A tryptophan on one of the target's strands sat in the middle of this binding site, with arginines to one side and a helix to the other. The target was a DUF4291 domain-containing protein from the Terrabacteria group, and its partner was a 63-residue minibinder.

Target sequence: MEEVPKRQVRARYDERTVTVYQAFRPEIGDPAVAEGRFPEAFGLDRMTWIKPSFRWLMHRSDWARSPGQERILGVVITRQGFDAALESAVLSGYTSGLHASKAEWQRALRRSPARVQWDPERDVRLQPLPHRSLQLGLGGELVRRYAEEWLVRIEDLTPLARELHATGDAGLLPPERPYPVPPGAAARLGVTG

Starting binder: MKKEVEELLRYIRSGQTAKAFPLIRRLAARDEPRLERALARGGIDYDSFQNILLRAMQEEQRQ

A model of the two together, with the target as the first chain:
């Protein structure tokens, strides 16, 4: 039985790509799947949040049943893009012990296009686990780069969400494992393993 | 929470952040998943919800 560090990035990835998840309304999700790229309705002018934890997204979307989250997309992006986003990210909240001062944190927020938030991870029954999973906010030019430069392919995982909800079969979960976060980013973001 | 969500939606749609931020903080503290779903029914998607909530939390931490 694997013991997971309190704040560890876990993801489905290989040598070149990492999969992140987003839930969208059909007006975004359906064209994105059909065309293999985000439609204009996705919007590039606001921060978008990507999640490497499928289970966390199932909790948030209630297995794709929540309004505006009826489509679950697996968005396969380059690791180079994902790592660049992590390297530019700051914690969304001030954390004593990780930031030298509140002023330093505020300056980092103003200069950084990306945010990290650590939320409770979920088991297959959506109960909270004692460790955290990553949510990564992409703002500024990073939204366009995510949608147009880092994107490798889009997978429709809505049927998977429905099957998992119906069966409770943990064996259907995407195979997520420890992701090697760049060391400087790991320290700044409070990664503990 | 129905009446308070309708009030919050009015503040969000009209850009009244000074009124929206305390209200979204209070409602999120009570039941964030329920708040998110209610706002979604009112046309506020997840990214917008998260971005507004983040701004509201950062405003509080300014103190």
């Amino acid at each position: 039985m694997e013991e997971v560090p309190k704040r560890q990035v876990r993801a489905r990835y290989d040598e070149r790509t990492v999969t992140v998840y987003q839930a969208f309304r059909p007006e975004i999700g359906d064209p994105a799947v059909a065309e293999g790229r985000f439609p204009e309705a996705f919007g590039l002018d606001r921060m978008t949040w990507i999640k490497p934890s499928f289970r966390w997204l199932m909790h948030r979307s209630d297995w794709a049943r929540s309004p505006g989250q009826e489509r679950i997309l697996g968005v396969v992006i380059t690791r180079q893009g994902f790592d660049a986003a992590l390297e530019s990210a700051v914690l969304s909240g001030y954390t004593s012990g990780l930031h030298a001062s509140k002023a330093e944190w505020q300056r980092a927020l103003r200069r950084s296009p990306a945010r990290v938030q650590w939320d409770p991870e979920r088991d297959v029954r959506l109960q909270p686990l004692p460790h955290r999973s990553l949510q990564l906010g992409l703002g500024g030019e990073l939204v366009r780069r995510y949608a147009e430069e880092w994107l490798v392919r889009i997978e429709d995982l809505t049927p998977l969400a429905r099957e998992l909800h119906a069966t409770g079969d943990a064996g259907l979960l995407p195979p997520e494992r420890p992701y090697p976060v760049p060391p400087g980013a790991a320290a700044r973001l409070g990664v503990t393993g | 929470m129905k009446k308070e969500v309708e009030e919050l939606l009015r503040y969000i749609r009209s850009g009244q952040t000074a009124k929206a931020f305390p209200l979204i903080r209070r409602l999120a503290a009570r039941d964030e998943p329920r708040l998110e779903r209610a706002l979604a029914r009112g046309g506020i998607d997840y990214d917008s919800f998260q971005n507004i909530l983040l701004r509201a939390m950062q405003e509080e931490q300014r103190q």

Nothing here was measured: the structures were predicted, and each effect on binding reflects a model's assessment of the interface.

The binder's fourth helix lay across that tryptophan, Trp49, and reached the target helix carrying Trp105. Its third helix faced the target's Arg60 and Pro67. Each variant made one mutation in the best design so far and was compared with it.

## Variant 1: N51W

Asn51, on the binder's fourth helix, hydrogen-bonded to the target's Trp49 and the backbone of Met47. With tryptophan there, predicted affinity was far lower. The model could not place the binder confidently, probably because the large ring could neither fit nor reproduce those bonds.

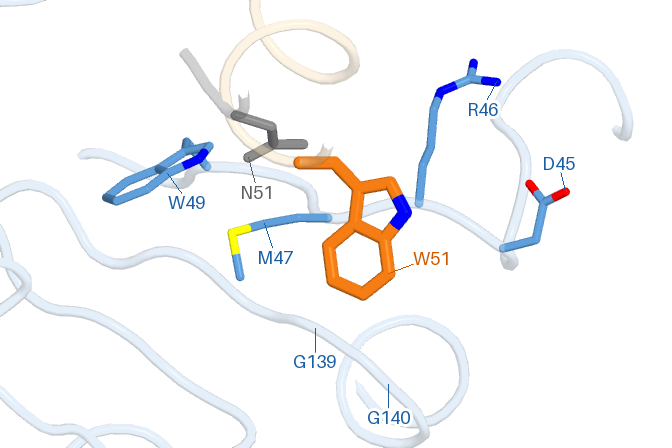
N51W near target Met47 and Trp49, with the old side chain gray, the new one orange and target residues blue. Throughout, dashed lines are the polar contacts of just the one model drawn; only those that persist from model to model count as bonds in the text.

## Variant 2: R62D

Near the binder's C-terminus, Arg62 only grazed the target's Gln106. Aspartate left the modelled interaction about the same and was not kept. It too just brushed Gln106, suggesting that charge mattered little here.

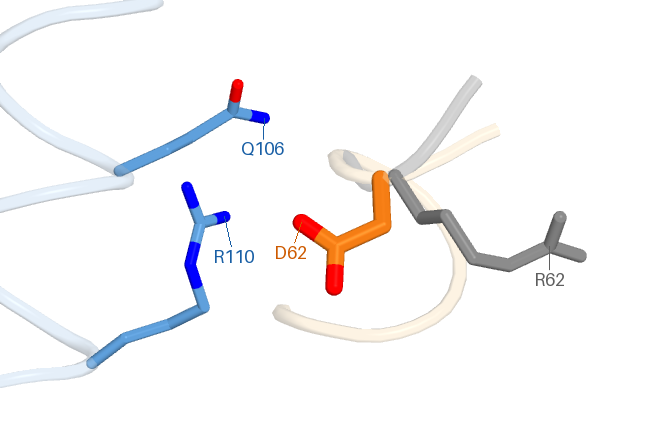
R62D near target Gln106 and Arg110, with the old binder overlaid on the new pose.

## Variant 3: R62M

The same Arg62, at the fringe of target Gln106, became methionine. The modelled interface improved, making this the best design so far. Met62 rested against the target's Trp105 and Gln106, so a flexible nonpolar chain apparently used a surface that neither charged residue had.

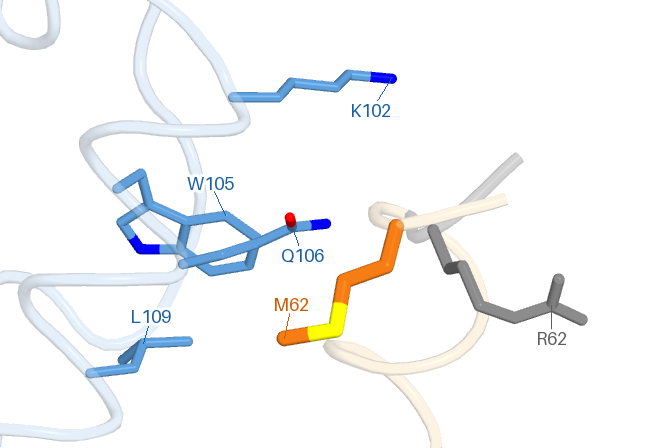
R62M beside target Trp105 and Gln106.

## Variant 4: D45E

Asp45, in the loop before the binder's fourth helix, formed salt bridges with target Arg25 and Arg46. The glutamate variant was predicted to bind far worse, and no reliable pose emerged. Since the charge was unchanged, the extra methylene may have pushed the carboxylate out of position or disturbed the loop.

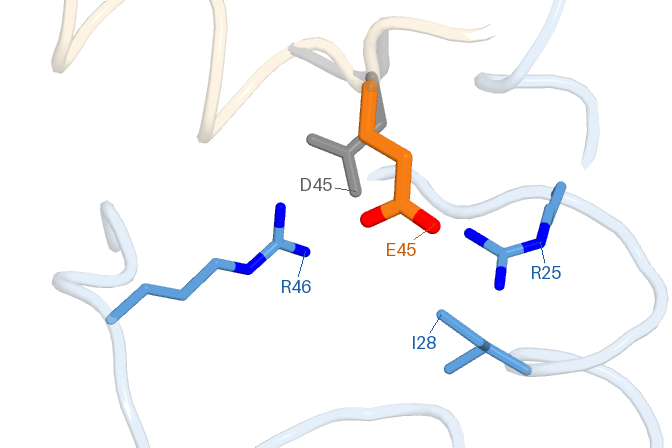
D45E overlaid on the earlier pose, near target Arg25 and Arg46.

## Variant 5: Q50S

The binder's Gln50 lay against target Trp49 and hydrogen-bonded to Gln117. Shortening it to serine made binding much less likely, by the model, and left the binder's placement uncertain. Serine is also polar, but was probably too short to reach either partner.

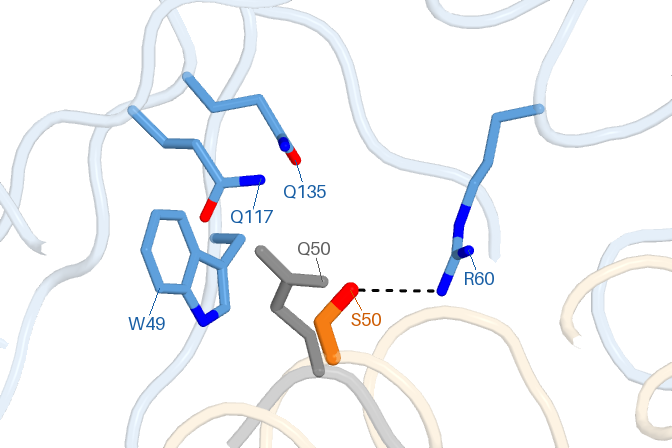
Q50S among target Trp49, Gln117 and Gln135.

## Variant 6: Q58M

Further along the fourth helix, Gln58 hydrogen-bonded to the backbone of target Ser92 and touched Trp105 and Leu109. With methionine, the modelled interaction got weaker. Only the Leu109 contact survived, which suggested that the amide supplied an anchor that a nonpolar chain of similar length could not.

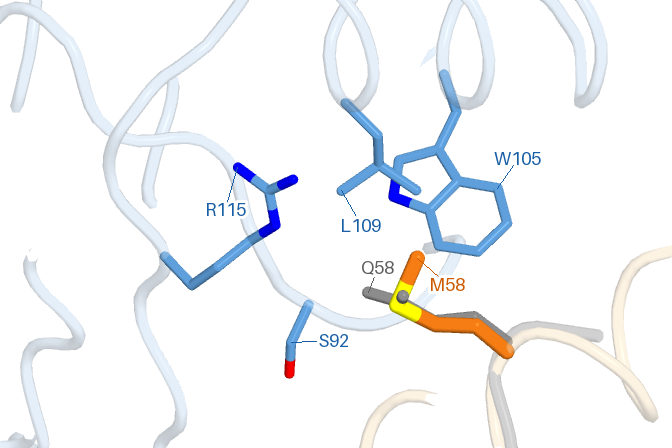
Q58M beside target Ser92, Trp105 and Leu109.

## Variant 7: L54M

Leu54, midway along the same binder helix, sat against the target's Trp49 and Ser92. Methionine raised predicted affinity and joined Met62 in the best design so far. It kept both contacts and added target Arg115, although the binder's Asn51 stopped packing against target Met47. The longer, unbranched chain probably reached further across this patch without crowding it.

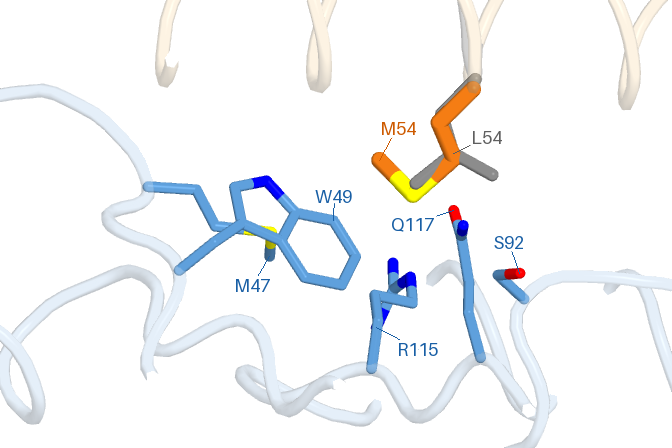
L54M among target Trp49, Ser92 and Arg115.

## Variant 8: Q58E

This mutation put an acid in place of the binder's Gln58 and its contacts with target Ser92, Trp105 and Leu109. The modelled interface deteriorated sharply.

Glu58 kept Leu109 and gained a salt bridge to target Arg115, but lost Trp105 and the Ser92 hydrogen bond. Binder residues 51 and 54 picked up packing against target Met47, while Gln61 and Met62 lost theirs against target Tyr94 and Trp105, respectively. Like methionine, charged glutamate cannot donate a hydrogen bond from its side chain, a plausible reason for both results.

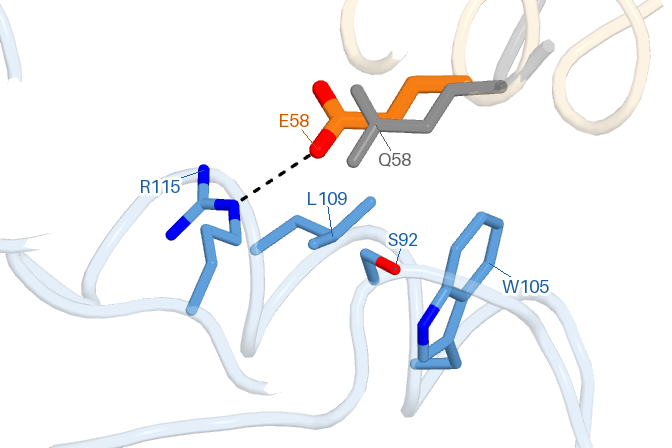
Q58E near target Ser92, Leu109 and Arg115.

## Variant 9: D45Y

In the best design so far, the binder's Asp45 paired with target Arg46. Tyrosine lowered predicted affinity greatly, and the model found no convincing arrangement. Together with the glutamate result, this suggested that the loop needed a short side chain, ideally an acidic one.

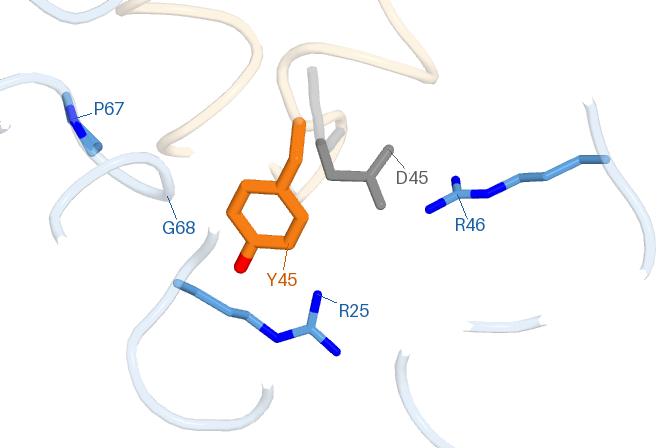
D45Y overlaid on the earlier pose, near target Arg25, Arg46 and Pro67.

## Variant 10: M54Y

The binder's Met54 spanned target Trp49, Ser92 and Arg115. With tyrosine in its place, the design was predicted to bind far worse. There was no dependable pose to inspect, but a rigid ring with a hydroxyl may not have fitted where leucine and methionine had.

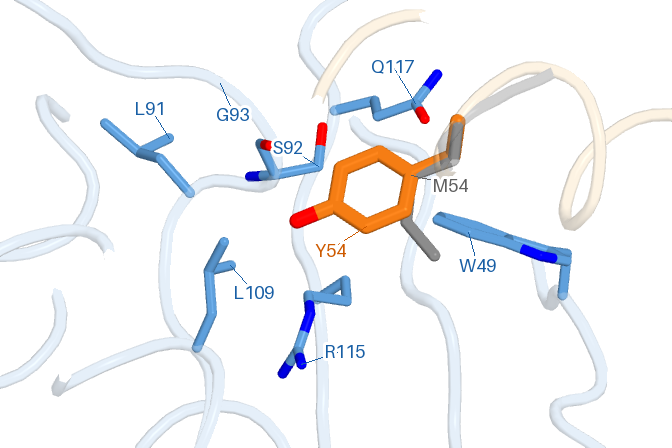
M54Y overlaid on the earlier pose, among target Trp49, Ser92 and Arg115.

## Variant 11: N51W

Tryptophan replaced the binder's Asn51 again, now alongside Met54 and Met62. The asparagine had still been bonded to target Trp49 and the Met47 backbone. The modelled interaction became far weaker, with no settled placement. The two methionines apparently did nothing to relax the need for a small polar residue here.

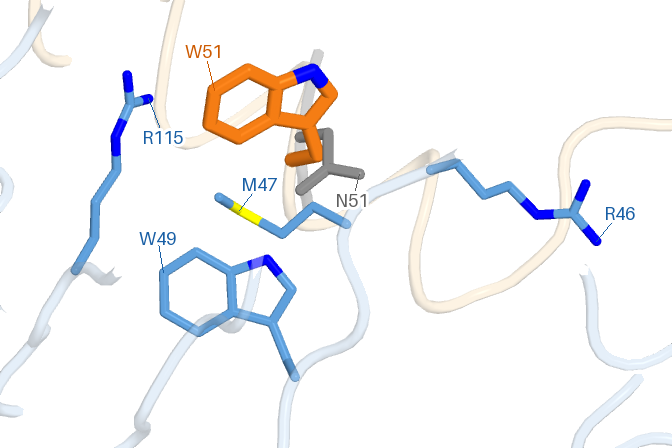
N51W beside target Met47, Trp49 and Arg115.

## Variant 12: A40I

Ala40, on the binder's third helix, nestled against Pro67 in a target loop. By the model, the isoleucine variant was far less likely to bind, and its position on the target was unclear. A methyl group may have been all that this close approach had room for.

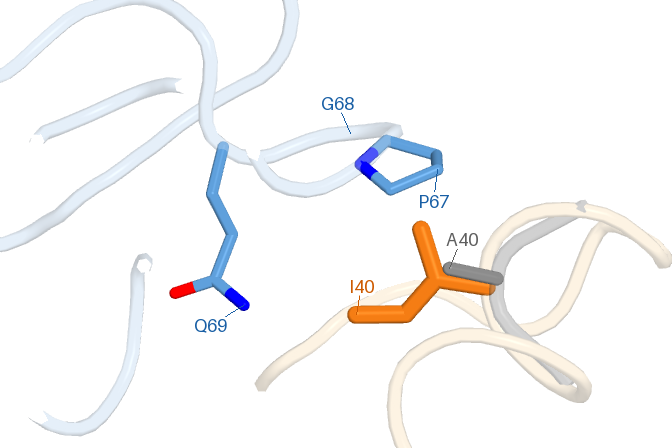
A40I overlaid on the earlier pose, facing target Pro67, Gly68 and Gln69.

## Variant 13: Q50L

At this stage the binder's Gln50 leaned on target Trp49. Changing it to leucine left predicted affinity much lower, without a trustworthy pose. Leucine often suits an aromatic neighbour, but its branched, nonpolar tip was perhaps a poor match for the target's nearby Gln117 and Gln135.

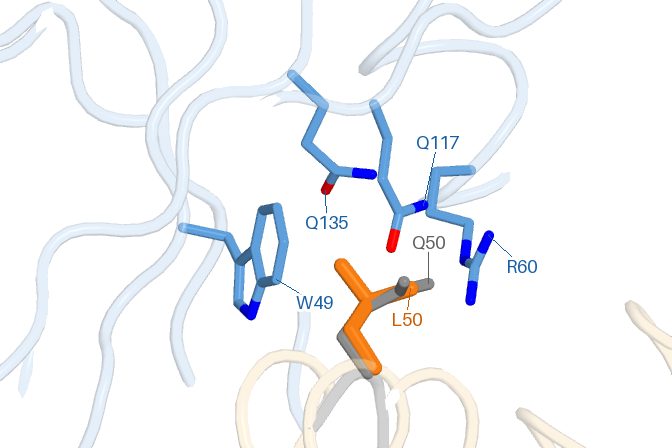
Q50L overlaid on the earlier pose, near target Trp49, Gln117 and Gln135.

## Variant 14: Q50Y

Tyrosine offered both a ring and a polar group where the binder's Gln50 met target Trp49. The modelled interface deteriorated severely, and the complex could not be predicted with confidence. Taken with serine and leucine, this pointed to a need for glutamine's combination of reach, slimness and polarity.

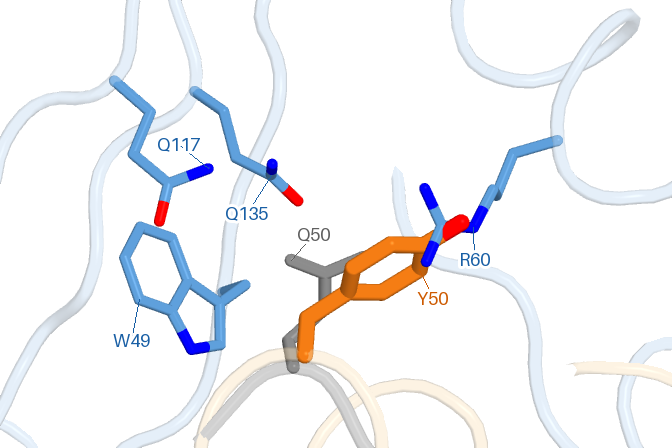
Q50Y overlaid on the earlier pose, near target Trp49, Arg60 and Gln117.

## Variant 15: E32R

Glu32, on the binder's third helix, formed a salt bridge with target Arg60. Reversing its charge left predicted affinity essentially unchanged, and the glutamate stayed. Arg32 sat close to the like-charged Arg60, while binder Asn51 regained packing against target Met47 and binder Tyr46 lost it against target Lys51. These contacts did not clearly explain the tolerance, though the salt bridge may simply have contributed little.

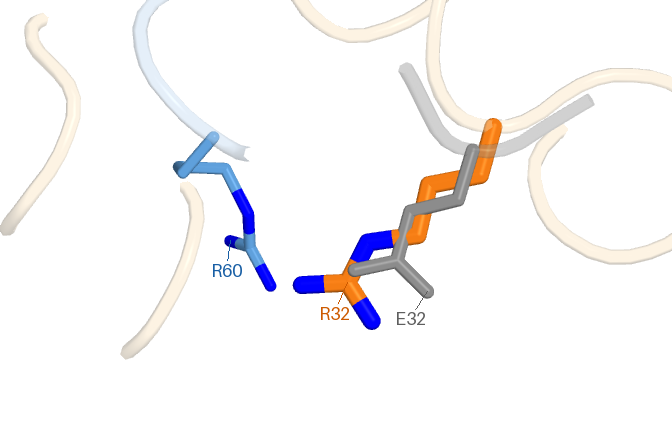
E32R next to target Arg60.

## Variant 16: P33L

The binder's neighbouring Pro33 had no consistent contact with the target. The leucine variant was predicted to bind better and was kept. Leu33 packed against target Arg60, and binder Arg37 gained a hydrogen bond to target Ser66, while binder Glu36 lost one to target Gln69. The new packing may have helped, as may replacing proline with a residue that favors helices.

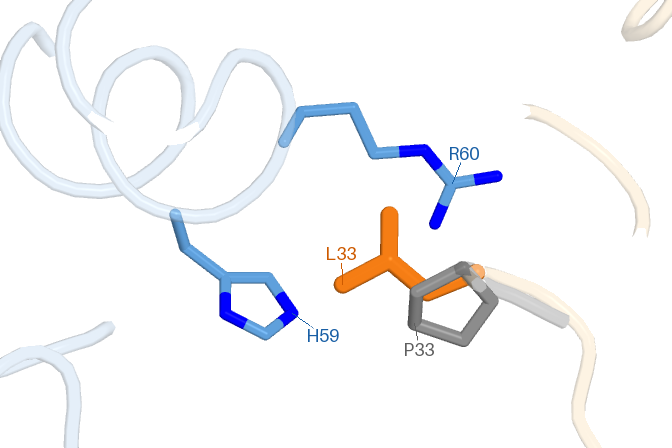
P33L beside target His59 and Arg60.

## What this target wants from a binder

The best design overall carried P33L, L54M and R62M. It had a confidently modelled interface and was predicted to bind far better than the start.

Final binder: MKKEVEELLRYIRSGQTAKAFPLIRRLAARDELRLERALARGGIDYDSFQNILMRAMQEEQMQ

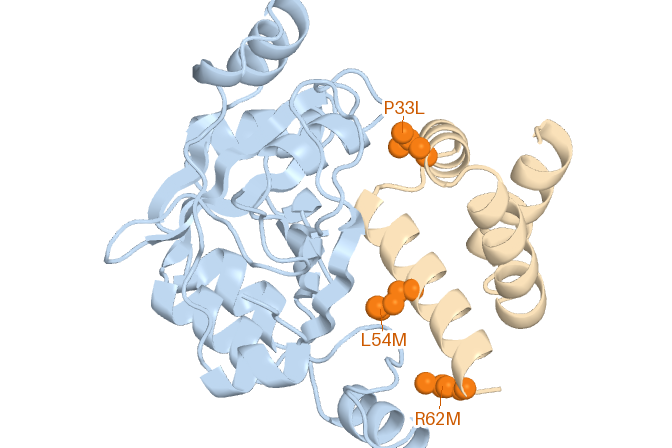
The final complex, with the target pale blue, the binder pale orange and the side chains changed by P33L, L54M and R62M as orange spheres.

The predictions favored a closely fitted polar core on the binder's fourth helix: Gln50 and Asn51 against target Trp49, and Gln58 bonded to the target's Ser92 backbone. They also favored a short acid at binder position 45, facing target Arg46, and a small residue at 40, facing target Pro67. The binder's Tyr46, Asp47, Ser48 and Gln61 added hydrogen bonds, but were never varied.

The predicted gains came from nonpolar, nonaromatic side chains: methionine at 54 against target Trp49 and Arg115, methionine at 62 against Trp105, and leucine at 33 against Arg60. Charge reversals at binder positions 32 and 62 made little difference. The changes to avoid, by the model, were aromatic rings at 45, 50, 51 and 54, extra bulk at 40, a longer acid at 45, and loss of the amide at 50 or 58, even in exchange for a salt bridge at the latter.